The target is the nitrogenase-stabilizing/protective protein NifW from Polaromonas naphthalenivorans.

Target sequence: MENFLQQLKTLSSAEDFMQYFGVPFDQKVMNISRLHILKRFFQYLRQETPLAQTDELQMFTAYRALLTKAYGDFVTSTPAQEKVFKVFQDTDGKQHVTLDSLRASMPQRAAAA

Starting minibinder: MSIILIVLLVMFKELGRMIGTPLARRAMRLVKRVKSEAREGTLTAEVMDELLEAMQDFRDDVRDLDRYELAKIVQDVIVSPEFQDYAAEIAQ

A model of the two together, with the target as the first chain:
């Protein structure tokens, strides 16, 4: 069981975590959301701090569940956000400058659009 | 080294790969060294201090590139209780 903790120290990417815990993933989601998935994962781990006091098999199972949840948060929100944006494009008239539009328009308008 | 810290360091390494500057590469090499030496039980306070300095330099580098959201993520790792408590543990 000490193996699982030592193996964790060898992980060096978001995909390494997914593969280690056996969490299926879509590479396109990982390419877009890897940092957000990792950030959400550590936030969930903080909420579950007592898990560090349990036996290693229980920790593995719990951490896999948290990683699965973190990944799932960005599968739904990433595609859903794009779908919602496309739906709103038909009504995207001259809405007043929104906070979202303002944030997106500074350097992105110069580079991406 | 806790799993939370391991995740934070991997997130940091992902950021370093995105930025790709010499300071990013230095910070990523020190993260790799720290993880390897922690696994082997040979990690020293000196190496942790080098990592902290490299992380601060990388944060400032990212900020100078106007990548403020990413610099905040680096800063959040630096000031995290998990990183700070671990550095203090190694210093004992």
């Amino acid at each position: 069981m000490e193996n699982f903790l030592q193996q964790l120290k060898t992980l060096s990417s978001a995909e390494d975590f997914m593969q280690y815990f056996g969490v299926p993933f879509d590479q396109k989601v990982m390419n877009i959301s890897r940092l957000h998935i990792l950030k959400r994962f550590f936030q969930y781990l903080r909420q579950e701090t007592p898990l560090a006091q349990t036996d290693e098999l229980q920790m593995f199972t719990a951490y896999r569940a948290l990683l699965t949840k973190a990944y799932g948060d960005f599968v739904t929100s990433t595609p859903a956000q794009e779908k919602v944006f496309k739906v709103f494009q038909d009504t995207d008239g001259k809405q007043h400058v929104t906070l979202d539009s303002l944030r997106a328009s500074m350097p992105q308008r110069a580079a991406a659009a | 080294m806790s799993i939370i810290l391991i995740v934070l360091l991997v997130m940091f390494k992902e950021l370093g790969r995105m930025i790709g500057t010499p300071l990013a590469r230095r910070a990523m090499r020190l993260v790799k060294r720290v993880k390897s030496e922690a696994r082997e039980g040979t990690l020293t306070a000196e190496v942790m201090d080098e990592l902290l300095e490299a992380m601060q330099d990388f944060r400032d580098d990212v900020r100078d590139l106007d990548r403020y959201e990413l610099a905040k993520i680096v800063q959040d790792v630096i000031v995290s209780p998990e990183f700070q408590d671990y550095a203090a543990e190694i210093a004992q």

Every structure described here, and every gain, loss or tie, is a computational estimate rather than a measurement.

What happens when V7L lengthens a side chain in the binder's first helix by one carbon? Predicted affinity falls. Val7 sits among the target's Phe17, Leu38, Phe41 and Phe42, and leucine reaches the same residues. Nearby, however, the binder's Ile3 loses the target's Leu45, and its Met11 loses Phe42. The pocket seems already filled by valine, so extra bulk may nudge the helix out of place. The starting design remains the baseline, the best design so far, on which each new change is made.

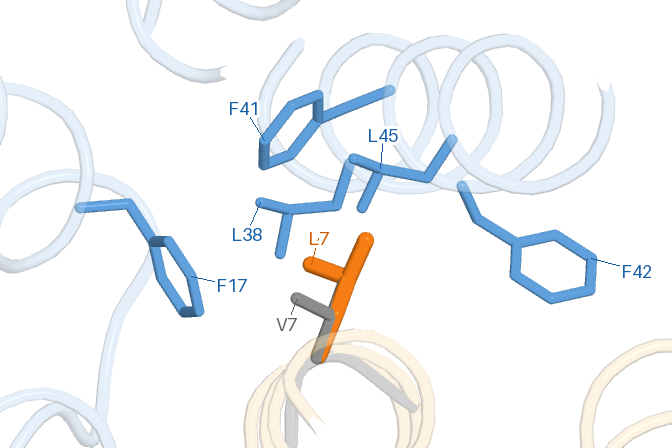
V7L among the target's Phe17, Leu38, Phe41 and Phe42, with the old binder laid onto the new pose, the old side chain gray, the new one orange and target residues blue. Only one of the repeated predictions is pictured each time, with dashes for its possible hydrogen bonds; some don't hold up in repeat predictions, and the text doesn't count them.

How does K35L, in the second helix, fare? It is strongly disfavored by the calculation. The binder's Lys35 lies against the target's Lys9 and donates a hydrogen bond to the backbone of Leu11. Leucine cannot make that bond and finds no lasting contact, while the binder's Val7 and Met11 both lose the target's Phe42. In this version of the binder, the lysine may help hold the overall pose.

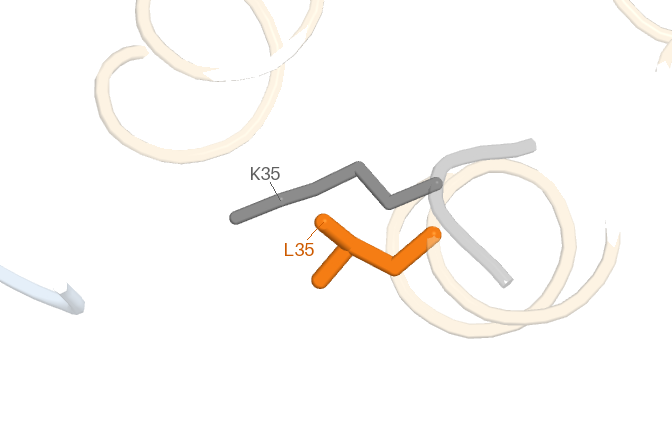
K35L, with the old binder superimposed on the new pose.

What do V10H and K13A in the first helix do together with R39S in the second? The predicted effect is strongly negative. Val10 rests against the target's Ser12, Ser13 and Phe17; histidine gives up Ser13 and bonds to the backbone of Leu11. Ala13 no longer reaches the target's Ser12, and Ser39 trades contact with Lys9 for a hydrogen bond to Gln6. The binder's Val7 and Met11 again part from Phe42. The new bonds apparently do not repay the lost packing, though no single change can be blamed.

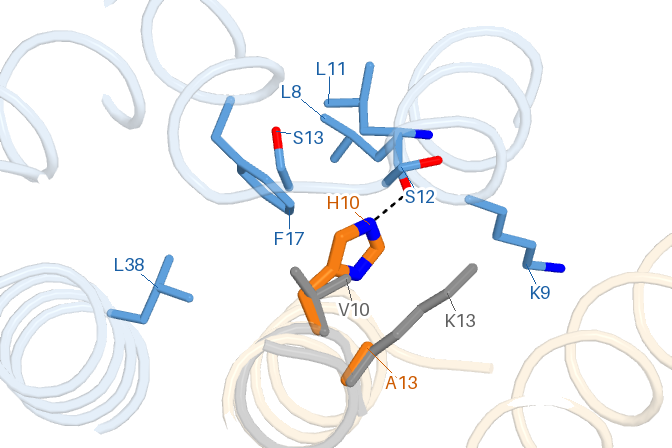
V10H and K13A near the target's Leu11, Ser12, Ser13 and Phe17, with the old binder laid onto the new pose.

And if I4W and K35Y put an aromatic ring on each of those helices? The pair is predicted to destabilize the complex greatly. Ile4 touches the target's Leu45 and Arg46, and tryptophan extends this to Phe42 and Leu51. Tyr35, though, only grazes the target's Lys9 and lacks the lysine's backbone bond, and the binder's Val7 loses Phe42. A wider footprint at one position need not improve the whole design.

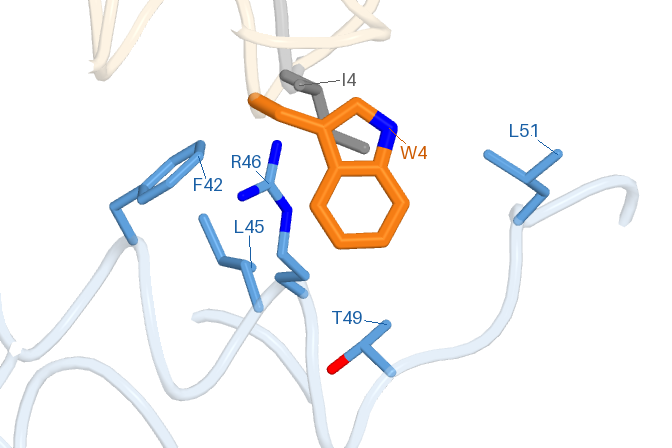
I4W beside the target's Phe42, Leu45, Arg46 and Leu51.

What follows from E14S, in the first helix? Predicted affinity falls sharply. The binder's Glu14 forms a salt bridge with the target's Arg34, hydrogen-bonds to the backbone of Ala14 and touches Ser13. With serine, the binder cannot be placed reliably, so there are no new contacts to interpret. Glutamate's reach and charge probably anchor this part of the helix, despite the like charge of the target's Glu15 nearby.

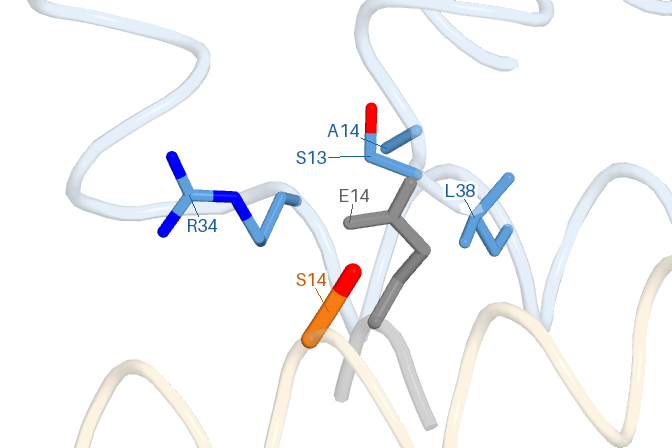
E14S with the target's Ser13, Ala14, Arg34 and Leu38, the old binder overlaid on the new pose.

How does the same helix take L8Q? This change is favored by the calculation and enters the baseline. Leu8 lies against the target's Phe42, and glutamine does too, so the contacts do not explain the gain. One possibility is that the position is partly exposed, suiting a side chain that offers its carbons to the ring and its amide to water.

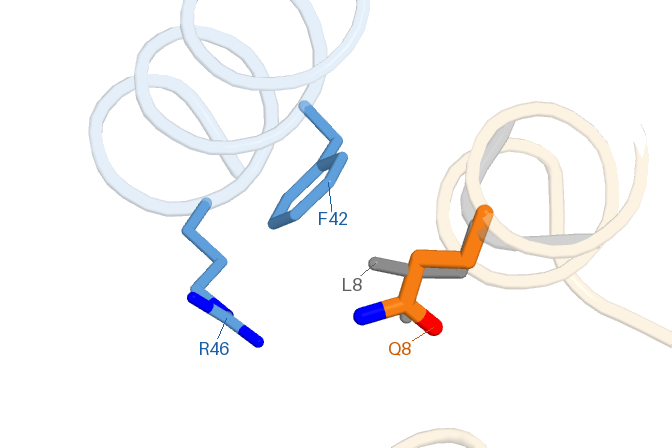
L8Q next to the target's Phe42 and Arg46.

With Gln8 in place, what comes of I4D and L15F, both in the first helix? The result is far inferior by the score. In the current baseline, Ile4 spans the target's Phe42, Leu45 and Arg46, whereas aspartate keeps only Phe42. Phe15 meets the target's Leu35 just as leucine does, and the binder's Met11 loses Phe42. A short, charged side chain plausibly suits this largely nonpolar patch poorly, but the added ring at position 15 may share the cost.

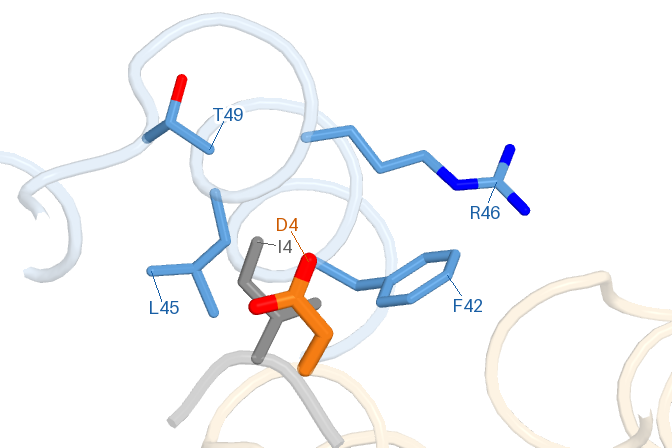
I4D facing the target's Phe42, Leu45, Arg46 and Thr49.

What about I4E and M18L, joined by E69G in the fourth helix? The predicted effect is probably negative. Glutamate, one carbon longer than aspartate, retains the target's Phe42 and Leu45, though it loses Arg46 and forms no salt bridge with it. Leu18 drops the contact that methionine makes with the target's Leu35, which the binder's Leu15 also loses. Position 69 is marginal to the interface before and after. Uncovering the target's Leu35 may be the drawback here.

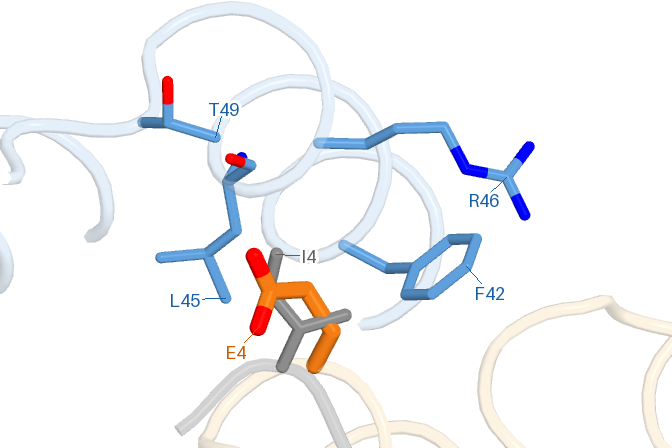
I4E alongside the target's Phe42, Leu45, Arg46 and Thr49.

Where does a round of I4F, M11W and R39T lead? It is heavily disfavored by the calculation. Phe4 keeps isoleucine's partners and adds the target's Thr49. Met11 lies across the target's Leu38, Lys39 and Phe42; tryptophan keeps Leu38 but turns to Leu35, bonding to its backbone. Thr39 only brushes the target's Lys9. Meanwhile the binder's Val7 loses Leu38 and Phe42, which suggests that large neighbors may lever it away from its pocket.

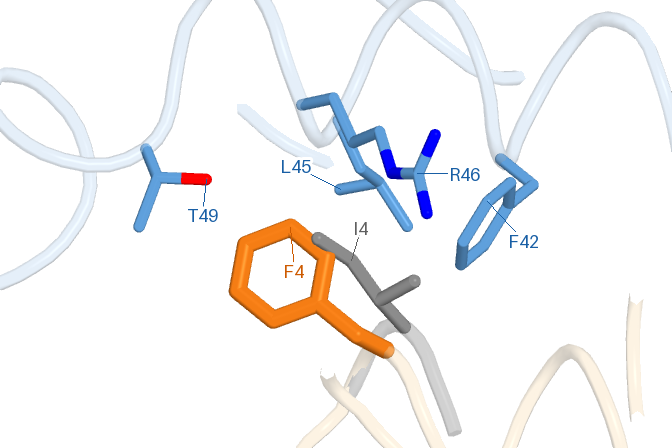
I4F with the target's Phe42, Leu45, Arg46 and Thr49.

How do M18I, K35R and R39L compare with the baseline? They are inferior by the score. Ile18 still meets the target's Leu35. Arg35 preserves the hydrogen bonds that the baseline's lysine now makes to the backbone of the target's Lys9 and Leu11, but no longer nestles against Lys9. Leu39 keeps arginine's contact with Lys9 and adds Gln6. With so much preserved, the contacts give no clear cause.

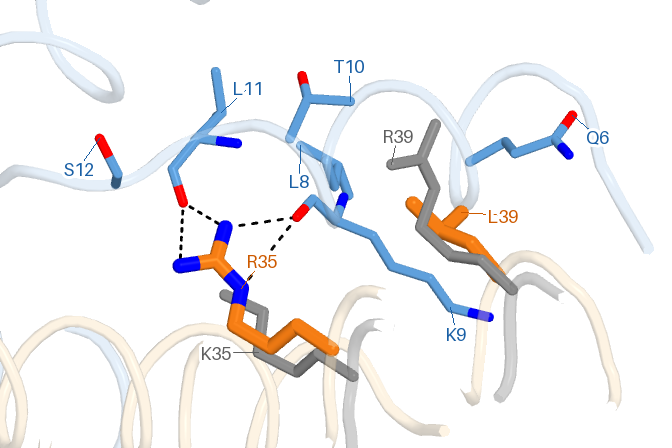
K35R and R39L near the target's Gln6, Lys9, Thr10 and Leu11.

What does R39G do alone? It is predicted to destabilize the complex severely. The binder's Arg39 lies along the target's Lys9, and with glycine there the calculation settles on no dependable arrangement. Glycine both removes the side chain and tends to loosen helices, so either effect could contribute. The earlier serine, threonine and leucine variants also lost, although each came with other changes.

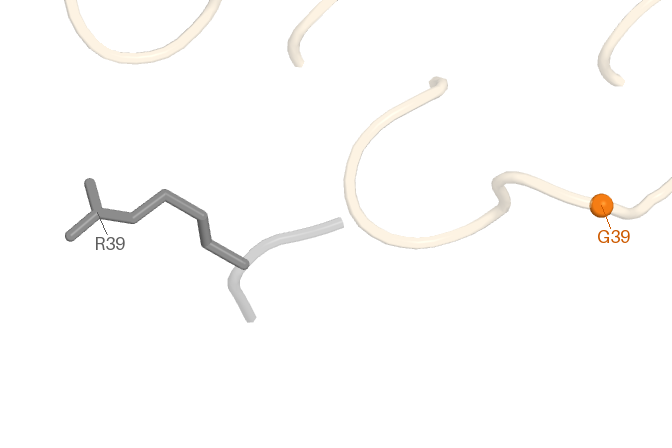
R39G, with the old binder laid onto the new pose.

What is the effect of I3Y and V7Y in the first helix, with K35W in the second? Predicted affinity falls steeply. In the baseline, Ile3 fits against the target's Leu8, Leu45 and Tyr63, Val7 occupies the phenylalanine-rich pocket, and Lys35 bonds to the target's backbone. The variant has no trustworthy pose. Crowding is a reasonable inference, since even leucine at position 7 is disfavored, but this round cannot separate the changes.

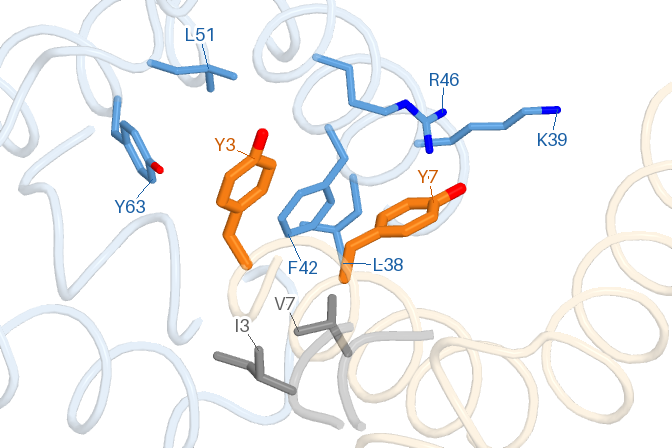
V7Y and I3Y with the target's Leu38, Phe42, Arg46 and Tyr63, the old binder superimposed on the new pose.

How does I4E behave when its companions are R63K and Y68D, in the third and fourth helices? The predicted effect is about neutral, and the baseline stays. Glu4 again holds the target's Phe42 and Leu45 while giving up Arg46. Position 63 stays clear of the target, and Asp68 gains only a glancing contact with its Lys86. Position 4 thus appears to tolerate a polar tip on a sufficiently long side chain, hinting that the earlier probable loss with I4E owes something to M18L or E69G.

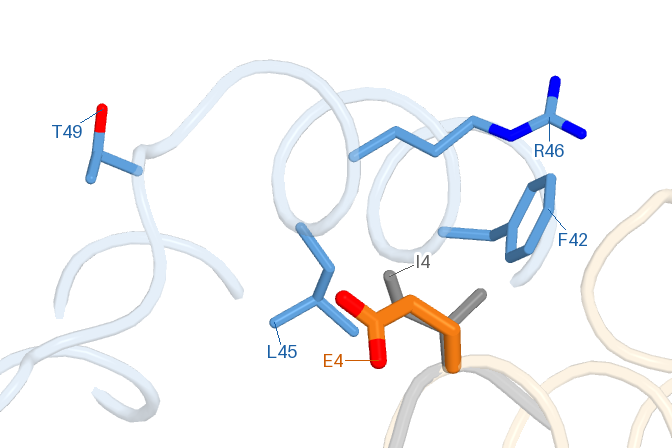
I4E beside the target's Phe42, Leu45, Arg46 and Thr49.

And K35L combined with K13A and E69G? Predicted affinity is essentially unchanged, and none of them is kept. Ala13 and Gly69 give up only faint contacts. The binder's Leu35 loses the backbone bonds to the target's Lys9 and Leu11 and merely skims those residues, while its Ala38 comes against Lys9. Unlike in the round with K35L alone, Val7 keeps the target's Phe42. The cost of removing the lysine seems to depend on the rest of the binder, which now includes Gln8.

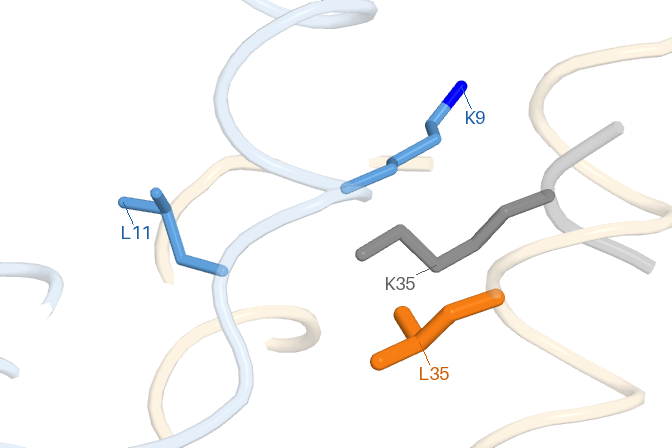
K35L near the target's Lys9 and Leu11.

What happens when E82D shortens an acidic side chain in the fifth helix? The calculation disfavors it. Both glutamate and aspartate form a salt bridge with the target's Arg46. Elsewhere, the binder's Lys35 loses its bond to the backbone of the target's Leu11, and Glu14 fits less closely against Arg34. Keeping the bridge with a shorter side chain may pull the binder away from other contacts.

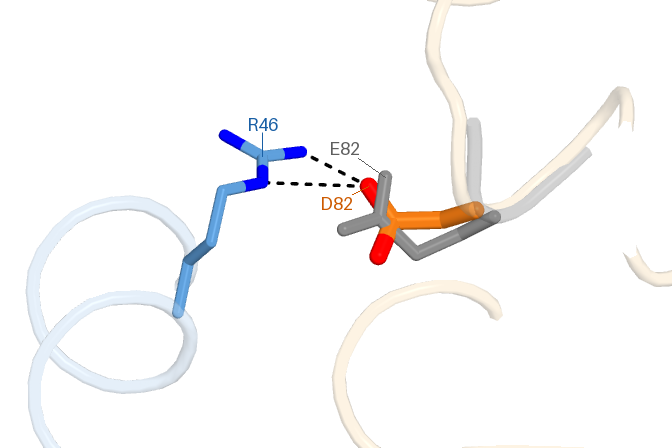
E82D opposite the target's Arg46.

How does the pairing of I4Q and K35L turn out? Predicted affinity rises, and both changes join Gln8 in the baseline. Gln4 keeps the target's Phe42 and Leu45 and releases Arg46, much as glutamate does, but without a charge. The binder's Leu35 gives up the backbone bonds yet rests against the target's Lys9. The binder's Ala38 also reaches Lys9, its Arg39 meets Gln6, and its Lys13 bonds to Ser12. Glutamine is a tempting explanation, but it is never tested alone, so the credit belongs to the pair.

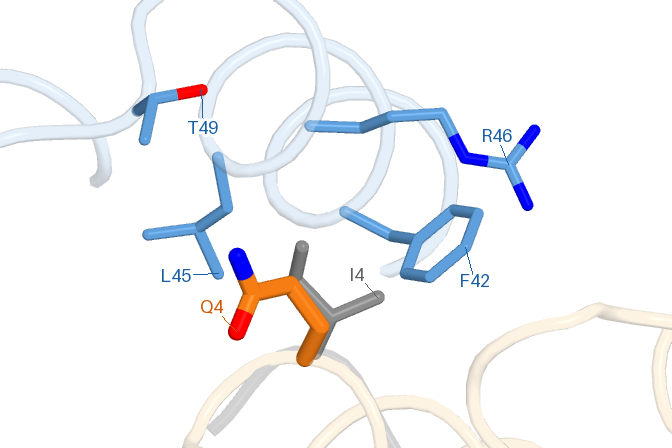
I4Q with the target's Phe42, Leu45, Arg46 and Thr49.

What results from F12V and K13L in the first helix, with A38S in the second? Together they are predicted to stabilize the complex, and all are kept. Position 12 has no lasting contact with the target in either form. Leu13 stays against the target's Ser12 without lysine's hydrogen bond, while Ser38 keeps alanine's contact with the target's Lys9 and adds a hydrogen bond to it. That small polar addition may help, although its share cannot be isolated.

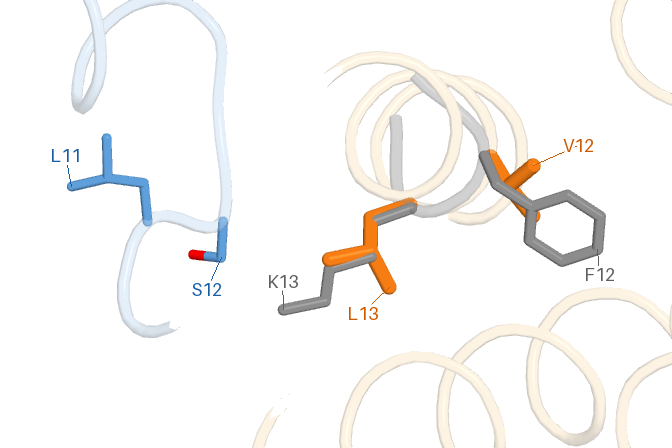
K13L and F12V, shown with the target's Leu11 and Ser12.

The best design overall carries I4Q, L8Q, F12V, K13L, K35L and A38S. It is far superior to the start by the score, and its interface is predicted with confidence.

Final sequence: MSIQLIVQLVMVLELGRMIGTPLARRAMRLVKRVLSESREGTLTAEVMDELLEAMQDFRDDVRDLDRYELAKIVQDVIVSPEFQDYAAEIAQ

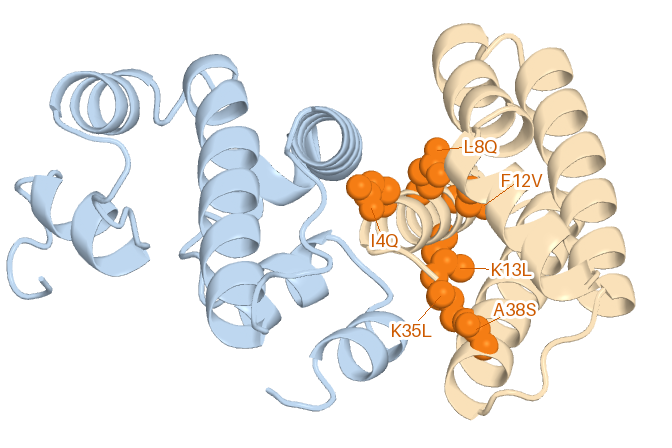
The whole final complex, with the target pale blue, the binder pale orange and the side chains that differ from the start as orange spheres.

For NifW, the predictions favor a first helix that lays modestly sized nonpolar side chains along a hydrophobic surface. The binder's Ile3 meets the target's Leu8, Phe41, Leu45 and Tyr63, and Val7 fills the pocket formed by Phe17, Leu38, Phe41 and Phe42. The binder's Ile6, Val10, Met11 and Met18 continue that stripe. Beside it, at positions 4 and 8, the favored design uses glutamine, which is uncharged and long enough to lie against the target's Phe42.

They also favor glutamate at binder positions 14 and 82, paired with the target's Arg34 and Arg46. In the second helix, Arg39 is worth keeping next to the target's Lys9. Leu35 and Ser38 join it there, though their support comes only from combinations.

The changes to avoid, by these estimates, are enlarging Val7, shortening either glutamate and stripping position 39 of its side chain. Every round that adds aromatic bulk to the binding face also loses, even where the ring makes new contacts. Each change is best judged in its setting, since K35L is strongly disfavored in the starting binder and yet belongs to the best design.